Mutating a nanobody against an aspartate carbamoyltransferase regulatory subunit domain

The target is the aspartate carbamoyltransferase regulatory subunit C-terminal domain-containing protein from Candidatus Marsarchaeota.

Target sequence: MENVTVVLHTQKIEPVLKLLENSEATIQKKQQEVRITLKQAPNELLLKILLLYEDAKFYVDSEEFTPEFPGVLSGFMNCPNANCVTSQPREPVKPEFVVVRKSPPLLQCSYCGRYVPKEAITPELLTLKRFVPPW

Starting nanobody, numbered sequentially along the chain: QVQLVESGGGLVQPGGSLRLSCAASGFTISDAVFNWYRQVPGQGLEWVTSINDLVPPHYADSVKGRFTVSRDNPKSTVSLQMNSLKPEDTGVYYCMALDIGEPLSYHWGQGTQVTVSS

Predicted starting complex, target first:
């Protein structure tokens, strides 16, 4: 999706700045309002912002919309279960979650079955670690 | 009061089949996410499969293609068809219902033993 405007009402912008590291974004701050203009906005990026900032508003051409959760999220979030196969450093398995409920979001890991309610989702979980070759 | 009762376990030879049932009472089955877990001797609880009204059922890799979960909402039952059973499928199988109200409520059955042995 192109030319998305995100409006947040927060003084805590560090989590969203982390999500935007590889994005073309313009950020305007006015006291408690943060306006982010995204030239290219994949739906998963918008969903991560919504998970961290529940009052986020999203606009295309001045028309408000809500990004929709798909039925399955792949390569989206780390599993909080340290015993999950996707949490093992020697297993190059992408995390995958089934979206059990969209509002409020409830995710379930496709590998270990761990349920992750919205309240358990942290900025750290939404930041995927890069694969490091075993050599 | 919420009750889950598993049945259908037993002794079966490798390659055999069993069908487990989970009879639910005390809530509407369509309002819950139903899960099968198993306790393998010497290991922790292992998730097997889940079924709900929102998404297709999904399975742990170790059982995919061999196990099929289904539900019968009028009878308040969830079933697990287990085919091509292996010795490593041996364990106590638990039904768990997750009531996705707020807060989340987890309800466990007492378990049914499945033994796969020659």

All structures and binding outcomes here are computed predictions, and none has been measured.

The first candidate mutates the binder's Ser50 to Thr, His58 to Gln and Gly101 to Trp, and is predicted to bind far worse than the starting design, which remains the baseline. In CDR2, Ser50 and His58 both hydrogen-bond to target Gln108, and His58 also rests against target Val98, while Gly101 in CDR3 only grazes target Arg101. The candidate has no reliable pose. Altering both partners of Gln108 may be responsible, though the bulky tryptophan could also interfere.

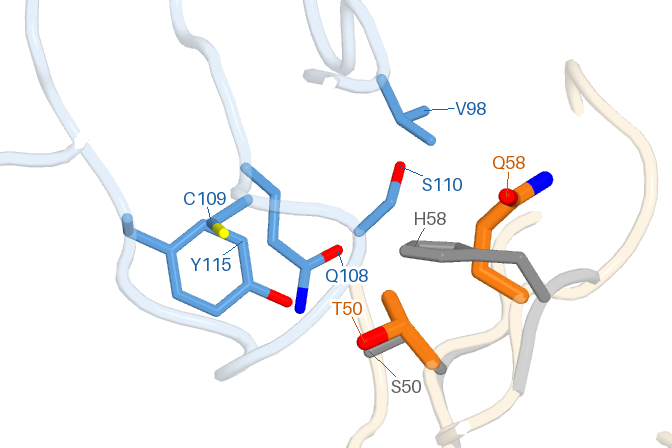
His58 to Gln and Ser50 to Thr are overlaid on the baseline pose near target Val98 and Gln108, with old side chains gray, new ones orange and target residues blue. Here and below, any dashes link polar atoms that lie close in one sampled model; the text goes by what most predictions agree on, which may be fewer bonds.

Given Val33 to Pro, Asn52 to Val and Pro56 to Arg, the model expects greatly improved binding, and this candidate becomes the baseline. In CDR1, Pro33 lies against target Tyr115 as valine did. Val52 packs against target Val100, which asparagine hardly reached, and Arg56 hydrogen-bonds to the backbone of target Gly71, where proline had no lasting contact. Binder His58 also settles against target Gln108, while Val55 leaves target Val98. The new hydrophobic pairing and hydrogen bond plausibly both help, but their effects cannot be separated.

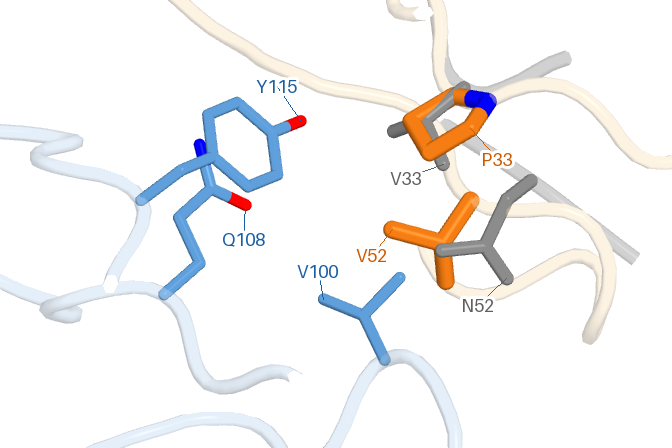
Val33 to Pro and Asn52 to Val are shown with target Val100, Gln108 and Tyr115.

In predicted binding, Asn35 to Ile, Val52 to Glu and Ile100 to Lys make the binder far inferior to the baseline, and no dependable pose emerges. Isoleucine cannot reproduce the hydrogen bond from Asn35 to target Tyr115. Glutamate brings a charge to target Val100, and lysine replaces a side chain that packed against target Arg101 and Leu106, risking repulsion from the arginine. Any of these mismatches could suffice.

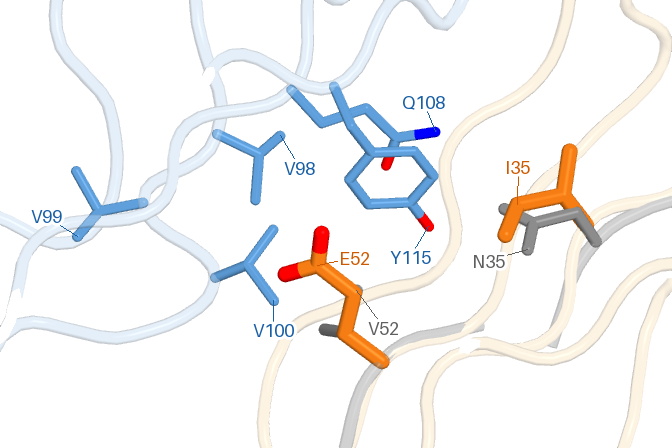
Val52 to Glu and Asn35 to Ile are overlaid on the baseline pose near target Val100 and Tyr115.

The candidate with Pro57 to Ile and His58 to Leu is predicted to bind better, and both mutations are carried forward. Position 57 makes no sustained target contact with either residue. Leu58 gives up the hydrogen bond to target Gln108 but keeps the packing against Val98 and Gln108 and extends it to Ser110, which the binder's framework Trp47 relinquishes. Binder Val52 now reaches target Val98 too. Nonpolar packing seems to compensate for the lost bond, although removing the proline may also help by freeing the backbone.

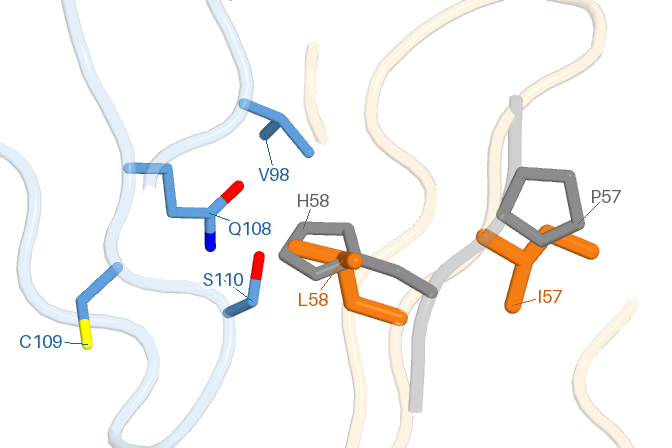
His58 to Leu and Pro57 to Ile are shown with target Val98, Gln108 and Ser110.

Given Asp99 to Leu and Ser105 to Thr, the expected binding is greatly diminished. Neither CDR3 position holds a target contact before or after, yet the pose shifts. Binder Ile100 loses its backbone hydrogen bond to target Arg101, and Leu104 parts from target Pro117. The effect is presumably indirect, through the shape of the loop.

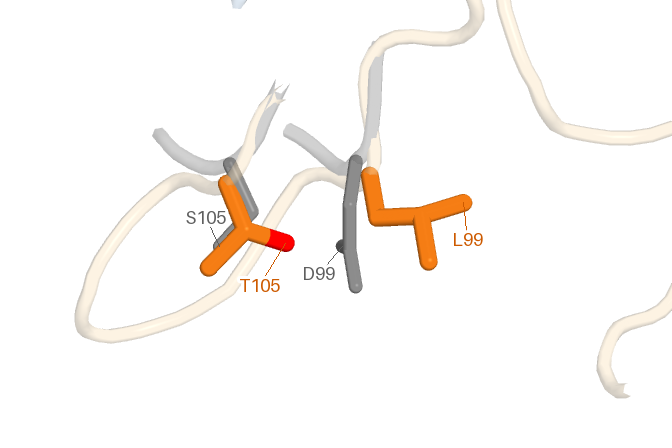
Asp99 to Leu and Ser105 to Thr are shown with the old binder overlaid on the new pose and no target residue close enough to draw.

Thr28 to Asn, Val55 to Leu and Gly101 to Asp leave the binder far inferior to the baseline in modelled binding. Positions 28 and 55 stay clear of the target, and Asp101 loses the faint contact that glycine had with target Arg101, forming no salt bridge. The pose moves, and binder Leu104 again leaves target Pro117. CDR3 may need glycine's backbone freedom, but the contacts do not settle the cause.

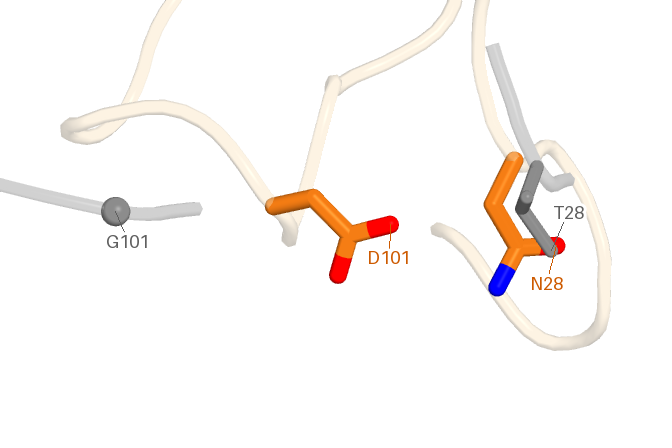
Gly101 to Asp and Thr28 to Asn are shown with the old binder overlaid on the new pose and no target residue within drawing range.

The candidate with Asn35 to Gly, Leu58 to Phe and Tyr106 to Trp is predicted to bind far worse and finds no convincing pose. Glycine removes the side chain that both hydrogen-bonds to and packs against target Tyr115. The other mutations add bulk over target Val98, Gln108 and Ser110, and at a position that only brushed Tyr115. Lost anchoring and crowding are both possible causes.

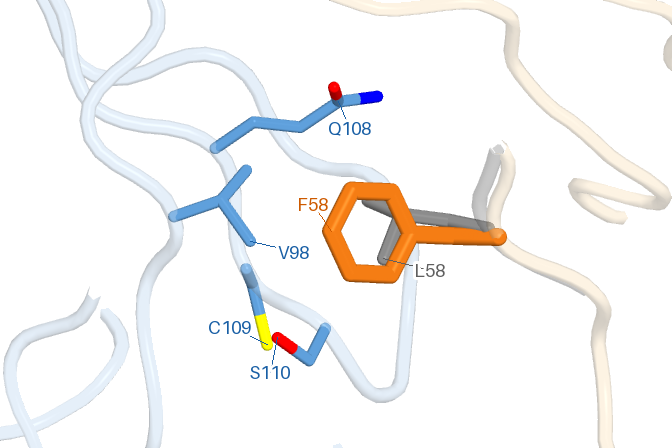
Leu58 to Phe is overlaid on the baseline pose near target Val98, Gln108 and Ser110.

Given Ile100 to Leu, Ser105 to Thr and Tyr106 to Glu, the model expects improved binding, and all three enter the baseline. Leu100 retains the backbone hydrogen bond to target Arg101 but not isoleucine's packing against target Leu106. Thr105 stays off the target, Glu106 gives up tyrosine's marginal contact with target Tyr115, and binder Leu104 leaves target Pro117. These losses do not explain the gain. They do suggest that the Pro117 contact is dispensable, and the tolerance of Thr105 points to Asp99 to Leu as the likelier fault in that earlier pair.

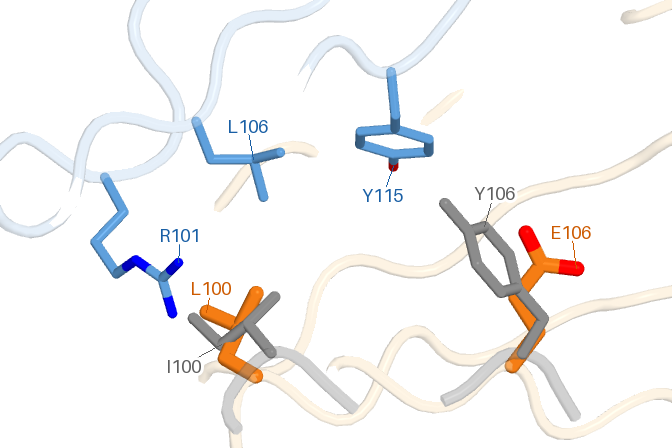
Ile100 to Leu and Tyr106 to Glu are shown with target Arg101, Leu106 and Tyr115.

For predicted binding, Val52 to Thr, Tyr59 to Phe and Leu98 to Val put the binder far below the baseline. Phe59 skims target Ser110 as tyrosine did, and binder Val98 preserves leucine's contact with target Tyr115. The clearest change is at Thr52, which only grazes target Val98 and Val100, where valine packed against both. Threonine swaps a methyl for a hydroxyl, which probably suits this hydrophobic patch poorly. Added packing of binder Pro33 on Tyr115 and Arg56 on target Val98 does not make up the loss.

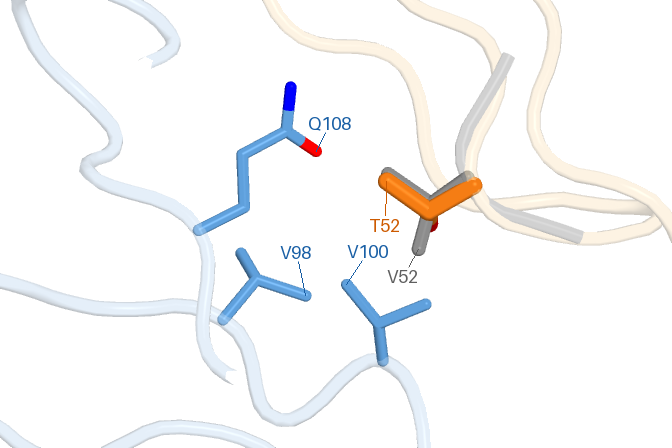
Val52 to Thr is shown with target Val98, Val100 and Gln108.

The candidate with Pro33 to Lys, Asn35 to Thr and Leu98 to Arg is predicted to bind far worse, with no trustworthy pose. All three positions adjoin target Tyr115, Pro33 by now only lightly. Long, positively charged side chains may be hard to bury around this ring, and threonine may be too short to keep asparagine's hydrogen bond.

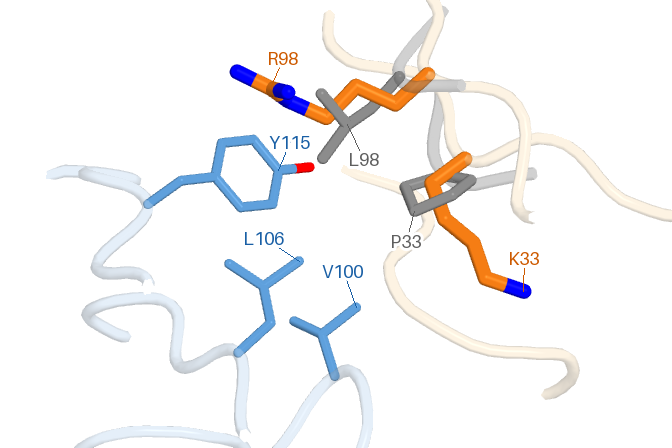
Leu98 to Arg and Pro33 to Lys are overlaid on the baseline pose near target Val100, Leu106 and Tyr115.

Given Val52 to Trp, Leu58 to Trp and Leu100 to Trp, the expected binding is sharply diminished, and the pose is uncertain. Val52 and Leu58 share target Val98, while the backbone of Leu100 bonds to target Arg101. Tryptophan is hydrophobic too, but rings this large probably overfill the space along the target's strands.

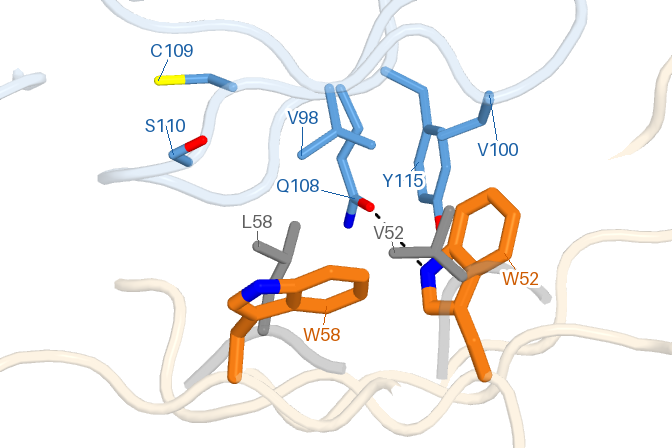
Leu58 to Trp and Val52 to Trp are shown with target Val98, Val100, Gln108 and Ser110.

Leu58 to Met and Leu100 to Ala make the binder inferior to the baseline in predicted binding. Met58 covers target Val98, Gln108 and Ser110 as leucine did, Ala100 keeps the backbone bond to target Arg101, and binder Leu104 even regains target Pro117. The contacts do not account for the decline, which might reflect methionine's flexibility or alanine's small size.

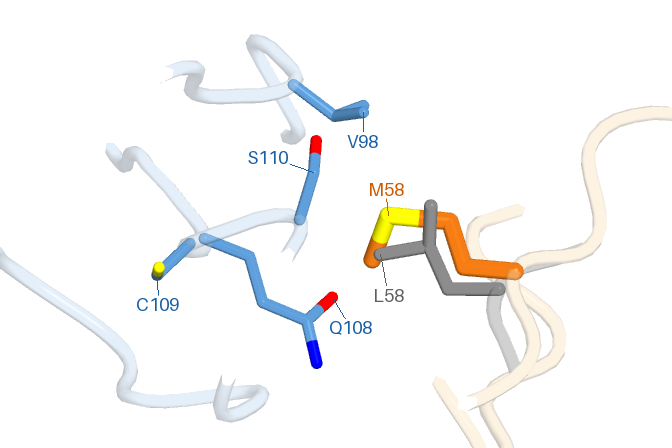
Leu58 to Met is shown with target Val98, Gln108 and Ser110.

The candidate with Pro33 to Arg, Leu58 to Met and Leu100 to Phe is predicted to bind far worse and cannot be placed with confidence. Met58 was compatible with the pose in the previous candidate. Suspicion therefore falls on the large, charged Arg33 beside target Val100 and Tyr115, or on Phe100, whose ring could disturb the backbone bond to target Arg101.

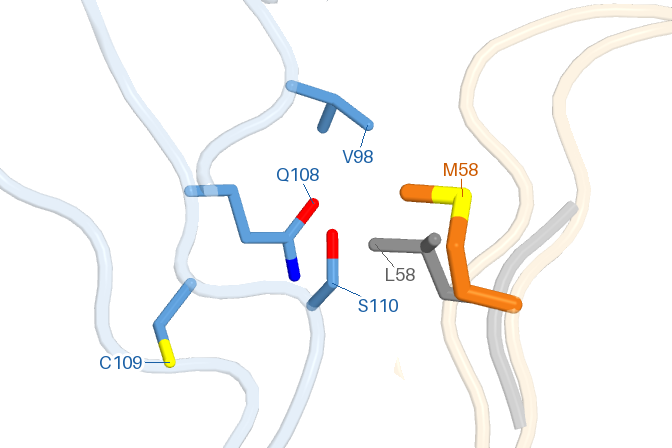
Leu58 to Met is overlaid on the baseline pose near target Val98, Gln108 and Ser110.

Given Arg56 to Pro, Ile57 to Pro and Asp99 to Glu, the model expects diminished binding. Restoring the original prolines removes the hydrogen bonds that Arg56 makes in the baseline to the backbone of target Gly71 and Val99. Positions 57 and 99 remain out of contact, yet Val52 leaves target Val98 and Leu100 loses its bond to target Arg101. Binder Pro33 and Val55 gain packing on target Tyr115 and Val98, respectively, apparently too little to compensate. The result supports a role for Arg56 without isolating it.

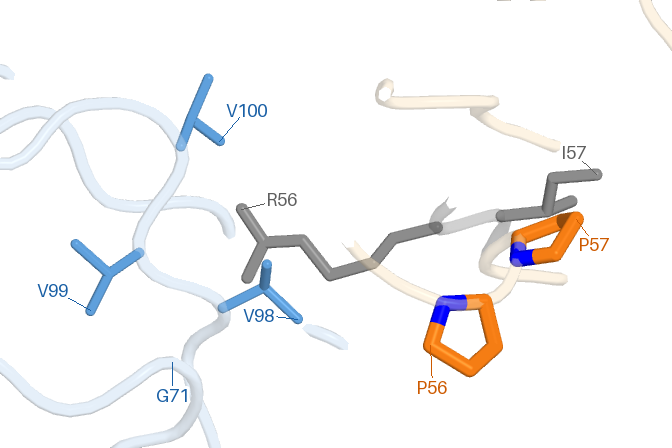
Arg56 to Pro and Ile57 to Pro are shown with target Gly71, Val98, Val99 and Val100.

In modelled binding, Ser50 to Ala, Val52 to Ile and Leu104 to Arg render the binder far inferior to the baseline, without a credible pose. Alanine lacks the hydroxyl that bonds to target Gln108, isoleucine adds bulk against target Val98 and Val100, and arginine puts a charge where leucine lay against target Leu106. Which matters most is unresolved.

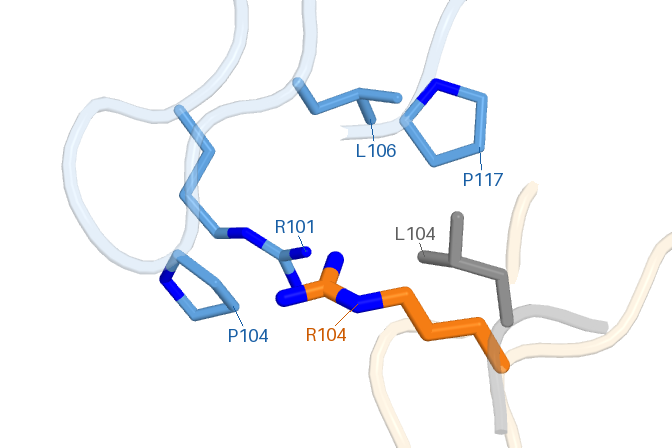
Leu104 to Arg is overlaid on the baseline pose near target Arg101, Leu106 and Pro117.

The candidate with Asn35 to Phe and Leu58 to Thr is predicted to bind far worse, and no reliable pose is found. Phenylalanine cannot supply asparagine's hydrogen bond to target Tyr115, and the short, polar threonine is unlikely to span target Val98, Gln108 and Ser110. Every replacement of Asn35 has accompanied a loss of the pose, though always alongside other mutations.

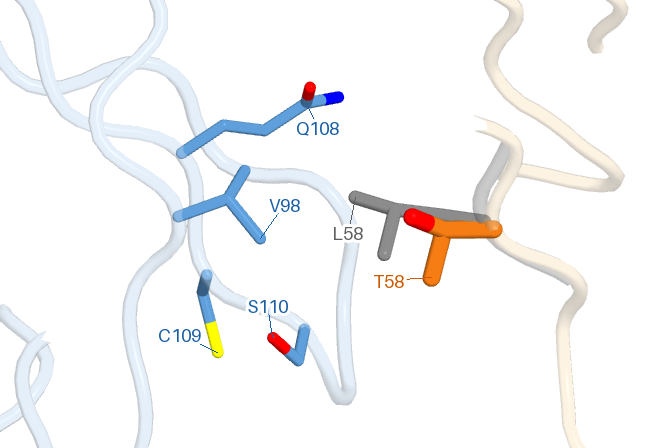
Leu58 to Thr is overlaid on the baseline pose near target Val98, Gln108 and Ser110.

Given Pro33 to Glu, Ser50 to Asp and Tyr59 to Leu, the expected binding is greatly diminished, and the pose is again unresolved. Glu33 brings a charge near target Val100 and Tyr115, and Asp50 replaces the small, neutral partner of target Gln108. Burying these carboxylates probably costs more than altering Tyr59, which only brushed target Ser110.

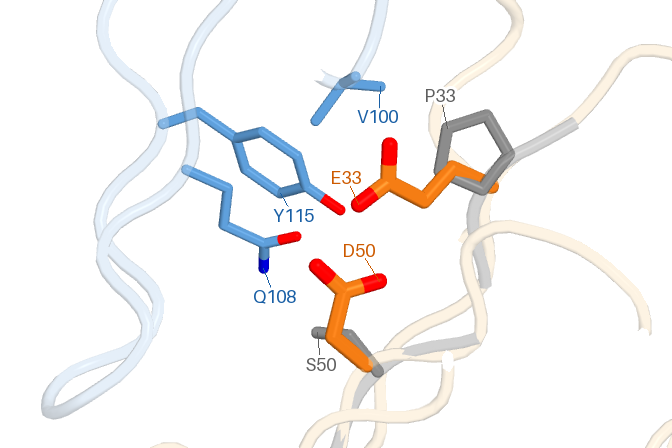
Pro33 to Glu and Ser50 to Asp are overlaid on the baseline pose near target Val100, Gln108 and Tyr115.

Pro33 to Ser and Leu58 to Phe leave the binder far inferior to the baseline in predicted binding. Ser33 gains a hydrogen bond to target Tyr115, which proline barely reached, and Phe58 retains leucine's target partners. However, binder Val52 loses target Val98, and Arg56 loses its bond to target Gly71. The larger ring may displace CDR2, or the loss of proline may loosen the neighbouring CDR1.

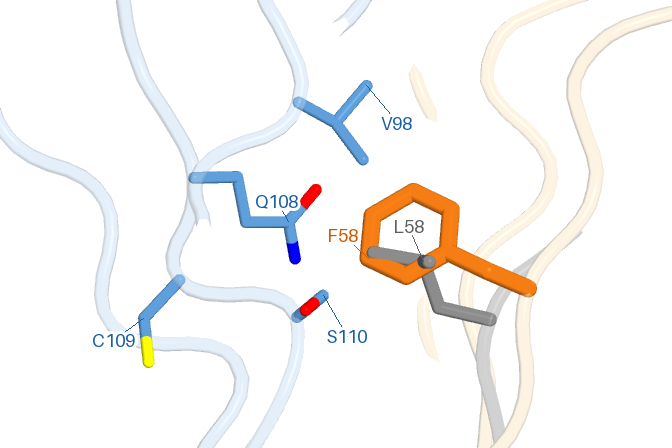
Leu58 to Phe is shown with target Val98, Gln108 and Ser110.

The best design is therefore the eighth candidate, which has a confidently modelled interface and is predicted to bind far better than the start. It carries Val33 to Pro, Asn52 to Val, Pro56 to Arg, Pro57 to Ile, His58 to Leu, Ile100 to Leu, Ser105 to Thr and Tyr106 to Glu.

Final sequence: QVQLVESGGGLVQPGGSLRLSCAASGFTISDAPFNWYRQVPGQGLEWVTSIVDLVRILYADSVKGRFTVSRDNPKSTVSLQMNSLKPEDTGVYYCMALDLGEPLTEHWGQGTQVTVSS

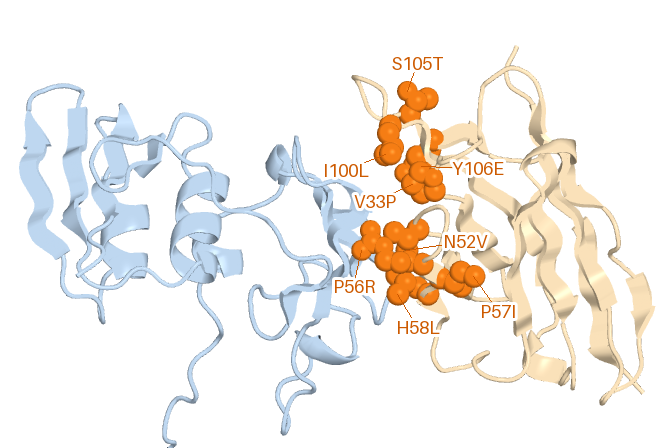
The whole final complex is shown with the target pale blue, the binder pale orange and the side chains that differ from the start as orange spheres.

Against this target, the predictions favor nonpolar side chains of moderate size interspersed with well-placed hydrogen bonds. In CDR2, they favor Val52 against target Val98 and Val100, Leu58 across target Val98, Gln108 and Ser110, the small hydroxyl of Ser50 at target Gln108, and a long donor, Arg56, reaching the backbone of target Gly71 and Val99. Target Tyr115 is best served by the amide of binder Asn35 and the aliphatic Leu98, with a compact Pro33 nearby. Framework Trp47 covers target Tyr111, Cys112 and Gly113, a contact that no mutation tests. In CDR3, the backbone of Leu100 bonds to target Arg101, and Leu104 meets target Leu106.

The predictions disfavor charges at binder positions 33, 50, 52, 98 and 104, aromatic bulk at 52, 58 and 100, polar residues at 52, and replacement of Asn35. They also suggest keeping Asp99 and Gly101, which may shape CDR3 despite making little or no target contact. Because every candidate combines mutations, each of these preferences remains an inference.